A surface that mixes charged side chains with exposed aliphatic ones poses a choice at every contact: should a binder pair the charge or cover the hydrocarbon? The largely helical site on this TraR/DksA family transcriptional regulator from Sphingomonadales presented that problem to a nanobody. All structures and outcomes here were computed, with a predicted interface rather than an experiment deciding each comparison.

Target sequence: MADLAKAKELLDSQLAEMKARLEHIESDLAEPMDADSSERAAQMEDDESLEGQAAVVSRRITATQRALLRVEDGSYGECLECGADISEGRLNARPESVLCIACAQKG

Starting nanobody: QVQLVESGGGLVQVGGSLRLSCVVSGSISRSSLMGWYRQAPGKRREMVADIDYYGSPEYAGSVKGRFTISRDNAKKTSYLQMNNVKPEDTGVYYCRLLNDSSYWGQGTQVTVSS

Folding the sequences together gives this model.
């Protein structure tokens, strides 16, 4: 049985951390493009990497938000694939988990 | 001020198809989650589907394989394609935007008739 209060606390903390990280990445992406062609090429490579990082962080934010929504509607802790309870240990380590270990290992 | 406007609801026959749209007026972040919820008479509002900025969807088990959610970030619009509808799909459908806050549309009625 999931400890909903503990899960919410972990998820809120993770969400705040990830949002702060995304804001930092987005600030770096907003820097004006350099007019020098060699500096502009280097900046374009850095921006491409930052866009990838932004995507990874954004997907972590979304997974965390989805977990918080499941806490709110009472479905938190159930495997989306098979419906079994996700273990407390797994949820404590990764509170945004949506699959039990058995279903996670299939994929 | 963020506002959400649903459209596309109406009467549809069992086994038929219907497409709902939700247009957002206001800013959308790359960490936003757009979703669709529904409420049948006497029931709680329940999640139907949601989709992140990068197009990764999740579905309620009851609609998986029949409904498809998508979003067009340039148009600030989400779509819910409802195929093979069933009587239990009847209800008011609400779109939701989750940015820093949660925003809801006013709802659009979907009625599945036999």
């Amino acid at each position: 049985m999931a400890d909903l209060a503990k899960a919410k606390e972990l998820l809120d903390s993770q969400l705040a951390e990830m949002k702060a990280r995304l804001e930092h990445i987005e600030s770096d992406l907003a820097e004006p493009m350099d007019a020098d062609s060699s500096e502009r090429a280097a900046q374009m490579e850095d921006d491409e990497s930052l866009e990838g990082q932004a995507a990874v962080v954004s997907r972590r934010i979304t997974a965390t938000q989805r977990a918080l929504l499941r806490v709110e509607d009472g479905s938190y802790g159930e495997c989306l694939e098979c419906g079994a309870d996700i273990s407390e240990g797994r949820l404590n380590a990764r509170p945004e988990s949506v699959l039990c270990i058995a279903c996670a290992q299939k994929g | 001020q963020v506002q959400l406007v649903e459209s596309g609801g109406g009467l549809v026959q069992v086994g038929g198809s219907l497409r709902l749209s939700c247009v957002v007026s206001g800013s959308i972040s790359r960490s936003s989650l757009m979703g669709w919820y529904r409420q049948a008479p006497g029931k709680r509002r329940e999640m139907v589907a949601d989709i992140d900025y990068y197009g990764s969807p999740e579905y309620a088990g009851s609609v998986k394989g029949r409904f498809t959610i998508s979003r067009d970030n340039a148009k600030k619009t989400s779509y819910l394609q409802m195929n093979n509808v069933k009587p239990e799909d009847t209800g008011v459908y609400y779109c939701r935007l989750l940015n820093d806050s949660s925003y809801w549309g006013q709802g659009t009625q979907v009625t599945v008739s036999s």

Numbering is sequential along each chain, with no antibody scheme. The starting design served as the current lead until a variant displaced it, and each variant was built on and compared with the lead of the moment.

The first variant combined Y54L in CDR2 with L98Y in CDR3. Y54 had rested against target A55, S58 and R59, and L98 against target Q65. The modelled interface held level. L54 only grazed target S58, while Y98 reached target Q65 and L69, so gains and losses may have cancelled.

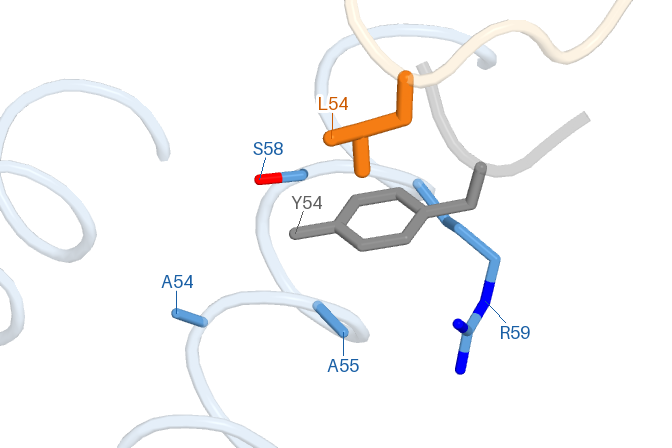
Y54L is shown with the old side chain in gray, the new one in orange, and target A54, A55, S58 and R59 in blue. In every panel, a dashed line is a polar contact in that particular model; only those that persist from model to model count as bonds in the text.

S31T and D52L changed a CDR1 serine touching target I61 and a CDR2 aspartate touching target T62. The predicted loss was large. The nanobody could not be placed reliably, so there were no new contacts to explain the result, and neither edit could be singled out.

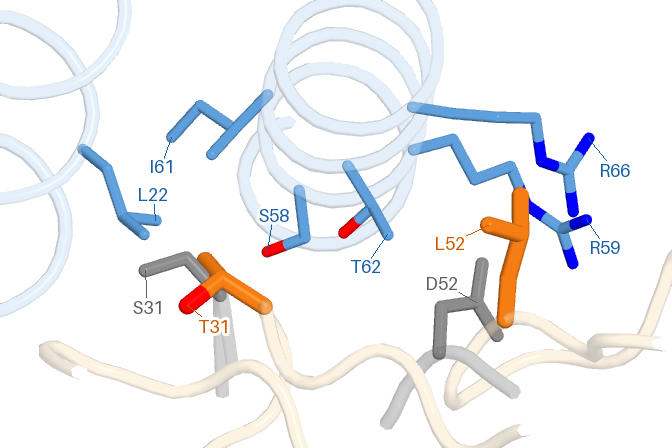
S31T and D52L near target L22, I61, T62 and R66.

Next came E58L and Y59F in CDR2. E58 had lain against target R66 and formed salt bridges with it and target R70; Y59 had no steady partner. This variant outperformed in silico and became the current lead. L58 kept contact with target R66 and reached L80 in a target loop, which F59 merely brushed. Covering leucine and the hydrocarbon stem of arginine was plausibly worth more than the salt bridges, which must compete with water.

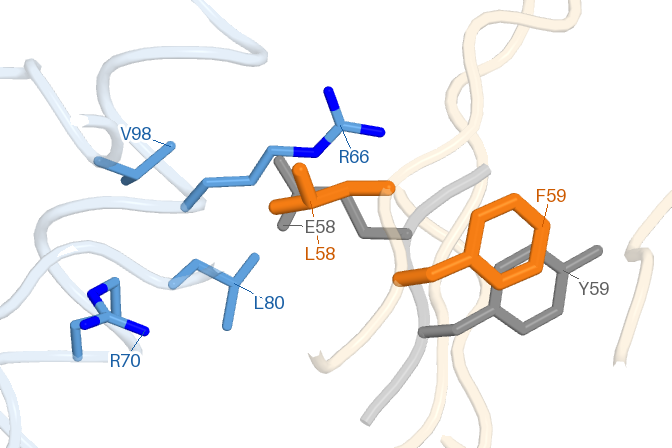
E58L and Y59F beside target R66, R70, L80 and V98.

Y54D, S56R and N99Y were tried together. Y54 had contacted target A55 and S58, while S56 and N99 made backbone hydrogen bonds with target R66 and K19, respectively. Predicted binding was essentially unchanged. D54 and Y99 made only glancing contacts, and R56 kept the backbone bond while lying along target R59. That added contact may have offset what was lost.

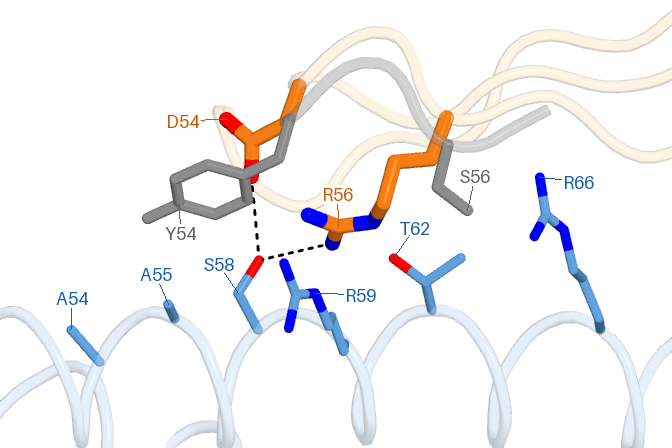
S56R and Y54D with target A55, S58, R59 and R66.

Another variant carried R30N, S31W and P57F. R30 had formed salt bridges with target E26 and E51, S31 had touched target I61 and made a backbone hydrogen bond with target Q65, and P57 had skimmed target R66. The modelled interface deteriorated. N30 offered only a hydrogen bond to target E26, and W31 spread over target K19, L22 and I61, while the backbone bonds from binder positions 31 and 99 disappeared. The extra covered surface probably did not repay the lost polar contacts.

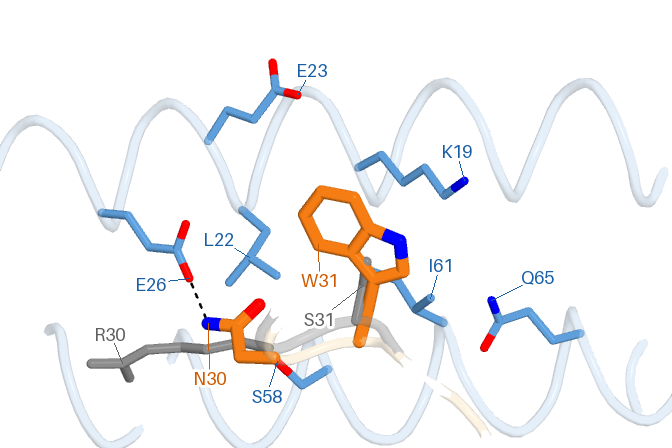
S31W and R30N among target K19, L22, E26, I61 and Q65.

D100E lengthened the CDR3 acid that formed a salt bridge with target K19. It brought neither a predicted gain nor a loss. E100 scarcely reached the lysine, suggesting that this bridge contributed little.

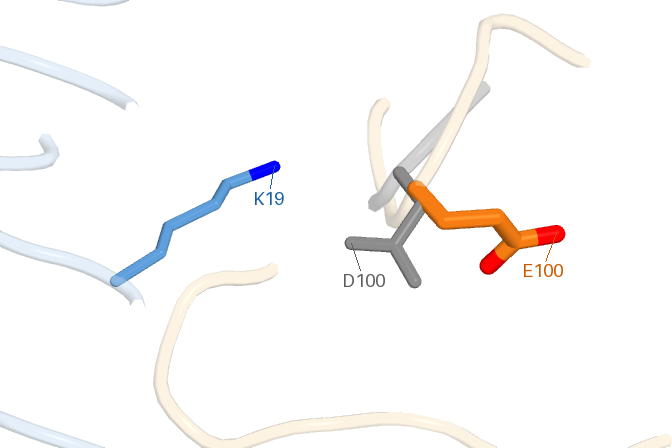
D100E next to target K19.

S56R was then made alone, at the serine sharing a backbone hydrogen bond with target R66. The variant matched the current lead in silico. R56 kept that bond, added one to target S58 and leaned on target R59, while binder K64 lost its salt bridge with target E81. Repulsion between the neighboring arginines may have cancelled the benefit of their contact.

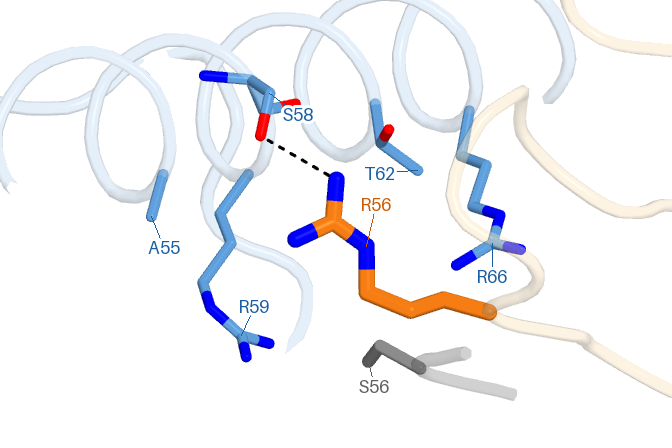
S56R alongside target S58, R59 and R66.

F59V shrank the residue that had brushed target L80. The prediction hardly moved. V59 had no steady contact, and the bridge from binder D100 to target K19 lapsed. The ring thus seemed dispensable, pointing to E58L as the likelier source of the earlier gain.

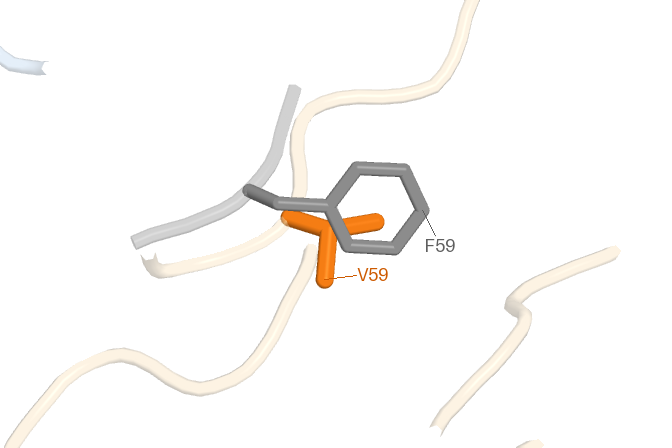
F59V, with no target residue near enough to be drawn.

L33F enlarged a CDR1 leucine that sat against target Q65. This variant was predicted to bind more weakly. F33 touched target T62, R66 and L69, but hydrogen bonds from binder S31, D52 and S56 to target Q65, T62 and R66 were lost. The ring likely nudged its neighbors out of position, showing how one residue can gain contacts at the expense of the whole.

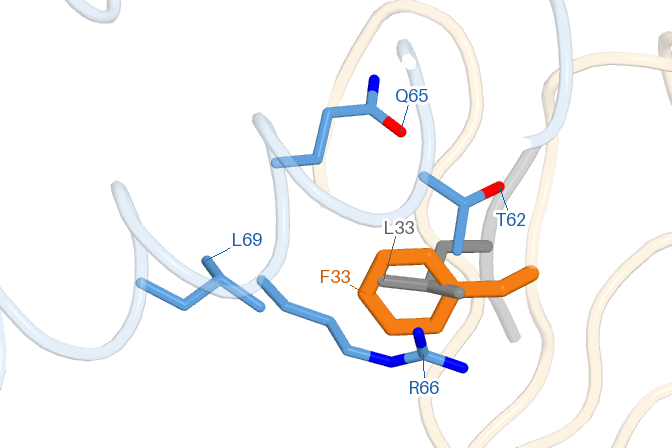
L33F facing target T62, Q65, R66 and L69.

S31Q, S56R and L98V altered all three CDRs. S31 had contacted target I61 and Q65, S56 had its backbone bond with target R66, and L98 lay against target Q65 and L69. The modelled interface improved, and all three edits passed into the current lead. Q31 reached target K19, R56 engaged target S58 and R59, and both kept their backbone bonds. Binder V98 stayed on target L69, while framework residues R44 and M47 picked up target D73 and L80. Since S56R alone had been neutral, the other edits or the combination presumably let the nanobody settle more favorably.

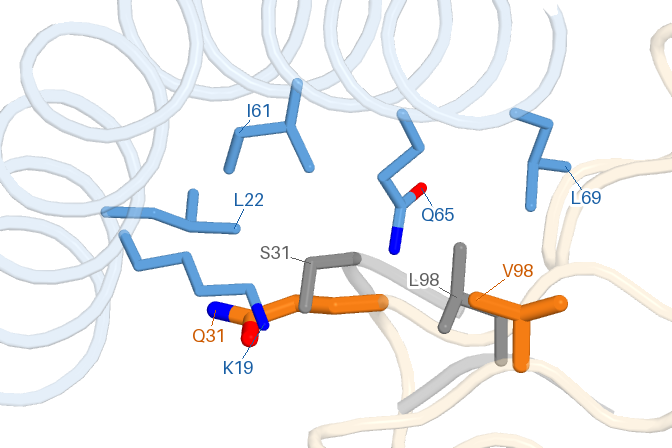
S31Q and L98V with target K19, I61, Q65 and L69.

D50Y replaced the CDR2 aspartate that lay against target R66 and formed a salt bridge with it. The variant underperformed by a wide margin in silico. Y50 contacted target L69 instead, and binder G61 lost its backbone-to-backbone hydrogen bond with target L80. The bulky, neutral ring probably both deprived the arginine of a countercharge and shifted the framework.

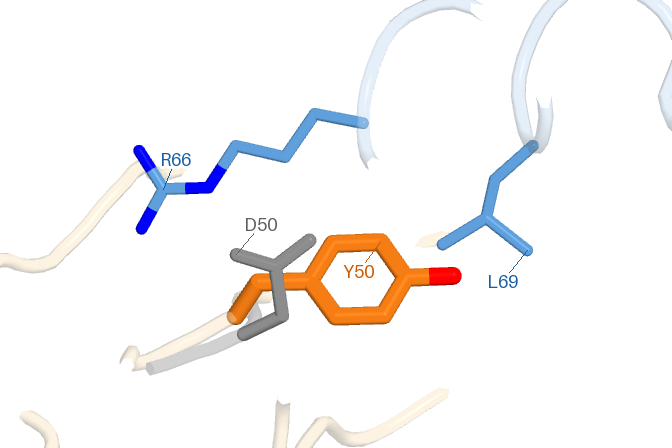
D50Y near target R66 and L69.

L33F was tried again on the newer lead, where L33 still touched target Q65. Here the modelled interface deteriorated sharply. F33 reached target T62, Q65 and L69, but binder Q31 and D52 lost hydrogen bonds, and D50 no longer nestled against target R66. In both backgrounds, the space appeared too tight for phenylalanine.

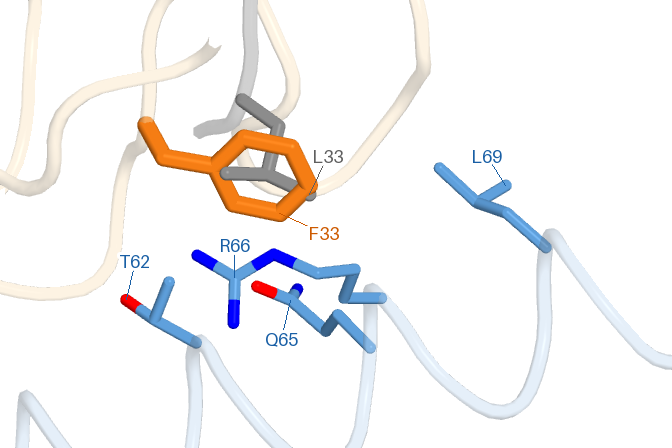
L33F amid target T62, Q65, R66 and L69.

Y54D, now on its own, removed a tyrosine that by this stage touched only target S58. The variant was predicted to bind more tightly and became the current lead. D54 had no steady target contact, but binder L33 gained target R66 and binder M47 gained target R70. Losing the ring may have eased the fit elsewhere, or the acid may have tempered nearby positive charge. The contacts did not settle this, and the edit's earlier neutral showing in a combination suggested that context mattered.

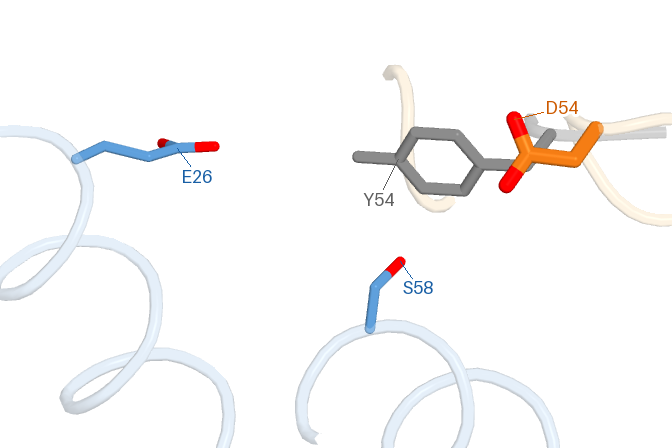
Y54D with target E26 and S58.

D100E was also repeated, with D100 again paired to target K19. Computed binding stayed about the same. This time E100 retained the salt bridge, so either acid seemed acceptable.

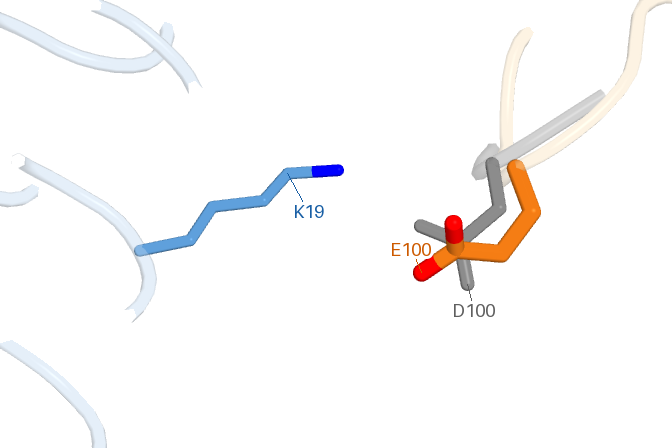
D100E beside target K19.

Q31S, R56S and L58E restored three starting residues. Q31 had contacted target I61 and Q65, R56 target R59 and R66, and L58 target R66, L80 and V98. A large predicted loss followed. S31 lost the backbone bond with target Q65, and S56 no longer reached target R59. E58 regained its salt bridges with target R66 and R70, yet binder M47 and G61 let go of target L80. The bridges apparently could not replace the hold on the loop, though all three edits may have contributed.

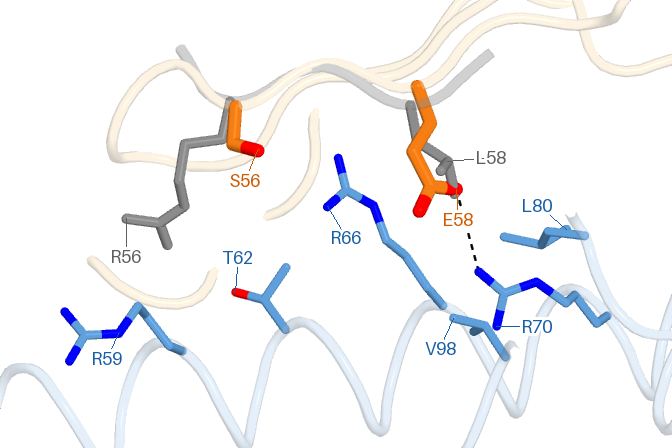
L58E and R56S near target R59, R66, R70, L80 and V98.

L58F and R96K changed the leucine touching target R66, L80 and V98 and the CDR3 arginine paired with target E72. The variant was predicted to bind far more weakly. K96 preserved the salt bridge and added target L69, whereas F58 missed target V98, and binder M47, G61 and K64 lost contacts with target L80 and E81. A ring propping the framework away from the loop was a plausible cause, although R96K could not be excluded.

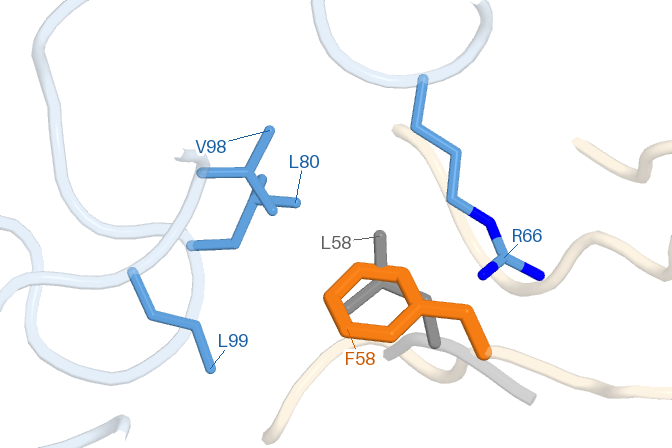
L58F among target R66, L80, V98 and L99.

D50S put a small hydroxyl side chain in place of the aspartate paired with target R66. It underperformed in silico. S50 still hydrogen-bonded to that arginine, but the salt bridge was gone, as was the contact between binder M47 and target R70. Together with D50Y, this suggested that the charge itself mattered.

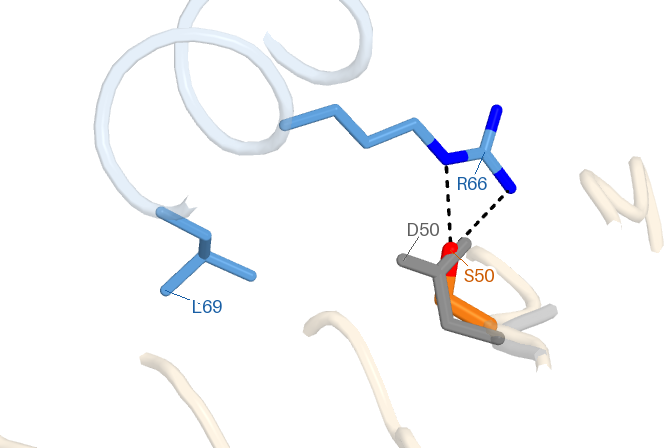
D50S next to target R66 and L69.

The best design overall was the lead established by Y54D, carrying S31Q, Y54D, S56R, E58L, Y59F and L98V. It far outperformed the starting nanobody in silico, and its interface was predicted with confidence.

Final sequence: QVQLVESGGGLVQVGGSLRLSCVVSGSISRQSLMGWYRQAPGKRREMVADIDYDGRPLFAGSVKGRFTISRDNAKKTSYLQMNNVKPEDTGVYYCRLVNDSSYWGQGTQVTVSS

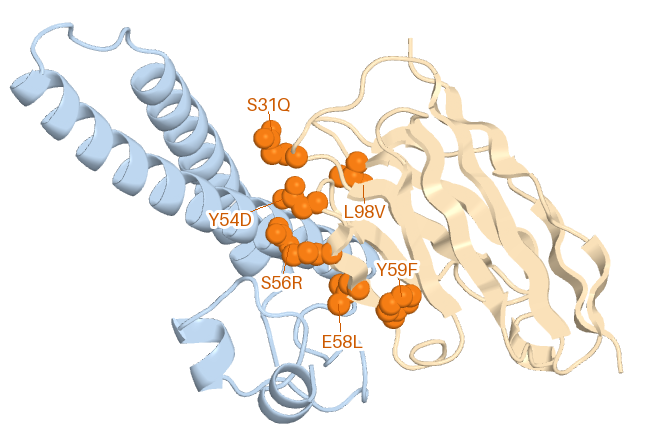
The whole final complex, with the target in pale blue, the binder in pale orange, and side chains that differ from the start as orange spheres.

For this target, the predictions favored a binder that met both the charge and the hydrocarbon of target R66: aspartate at binder position 50 to pair with it, and leucine at 58 to span it and target L80 and V98. They also favored keeping framework M47, G61 and K64 against the target loop at L80 and E81. Along the helix, the preferred design placed L33 on target Q65 and R66, D52 on target T62 and binder V98 on target L69, with Q31 and R56 maintaining backbone hydrogen bonds. Binder R30, R96 and D100 supplied countercharges for target E26, E72 and K19, though the last pairing appeared optional. Binder positions 54 and 59 needed no aromatic ring.

The predictions argued against a neutral residue at binder position 50 or phenylalanine at 33. Less certainly, because the edits came in groups, they disfavored glutamate or phenylalanine at 58, S31T with D52L, and the combination containing R30N and S31W. Added bulk tended to cost more than it gave when backbone hydrogen bonds were lost along with it.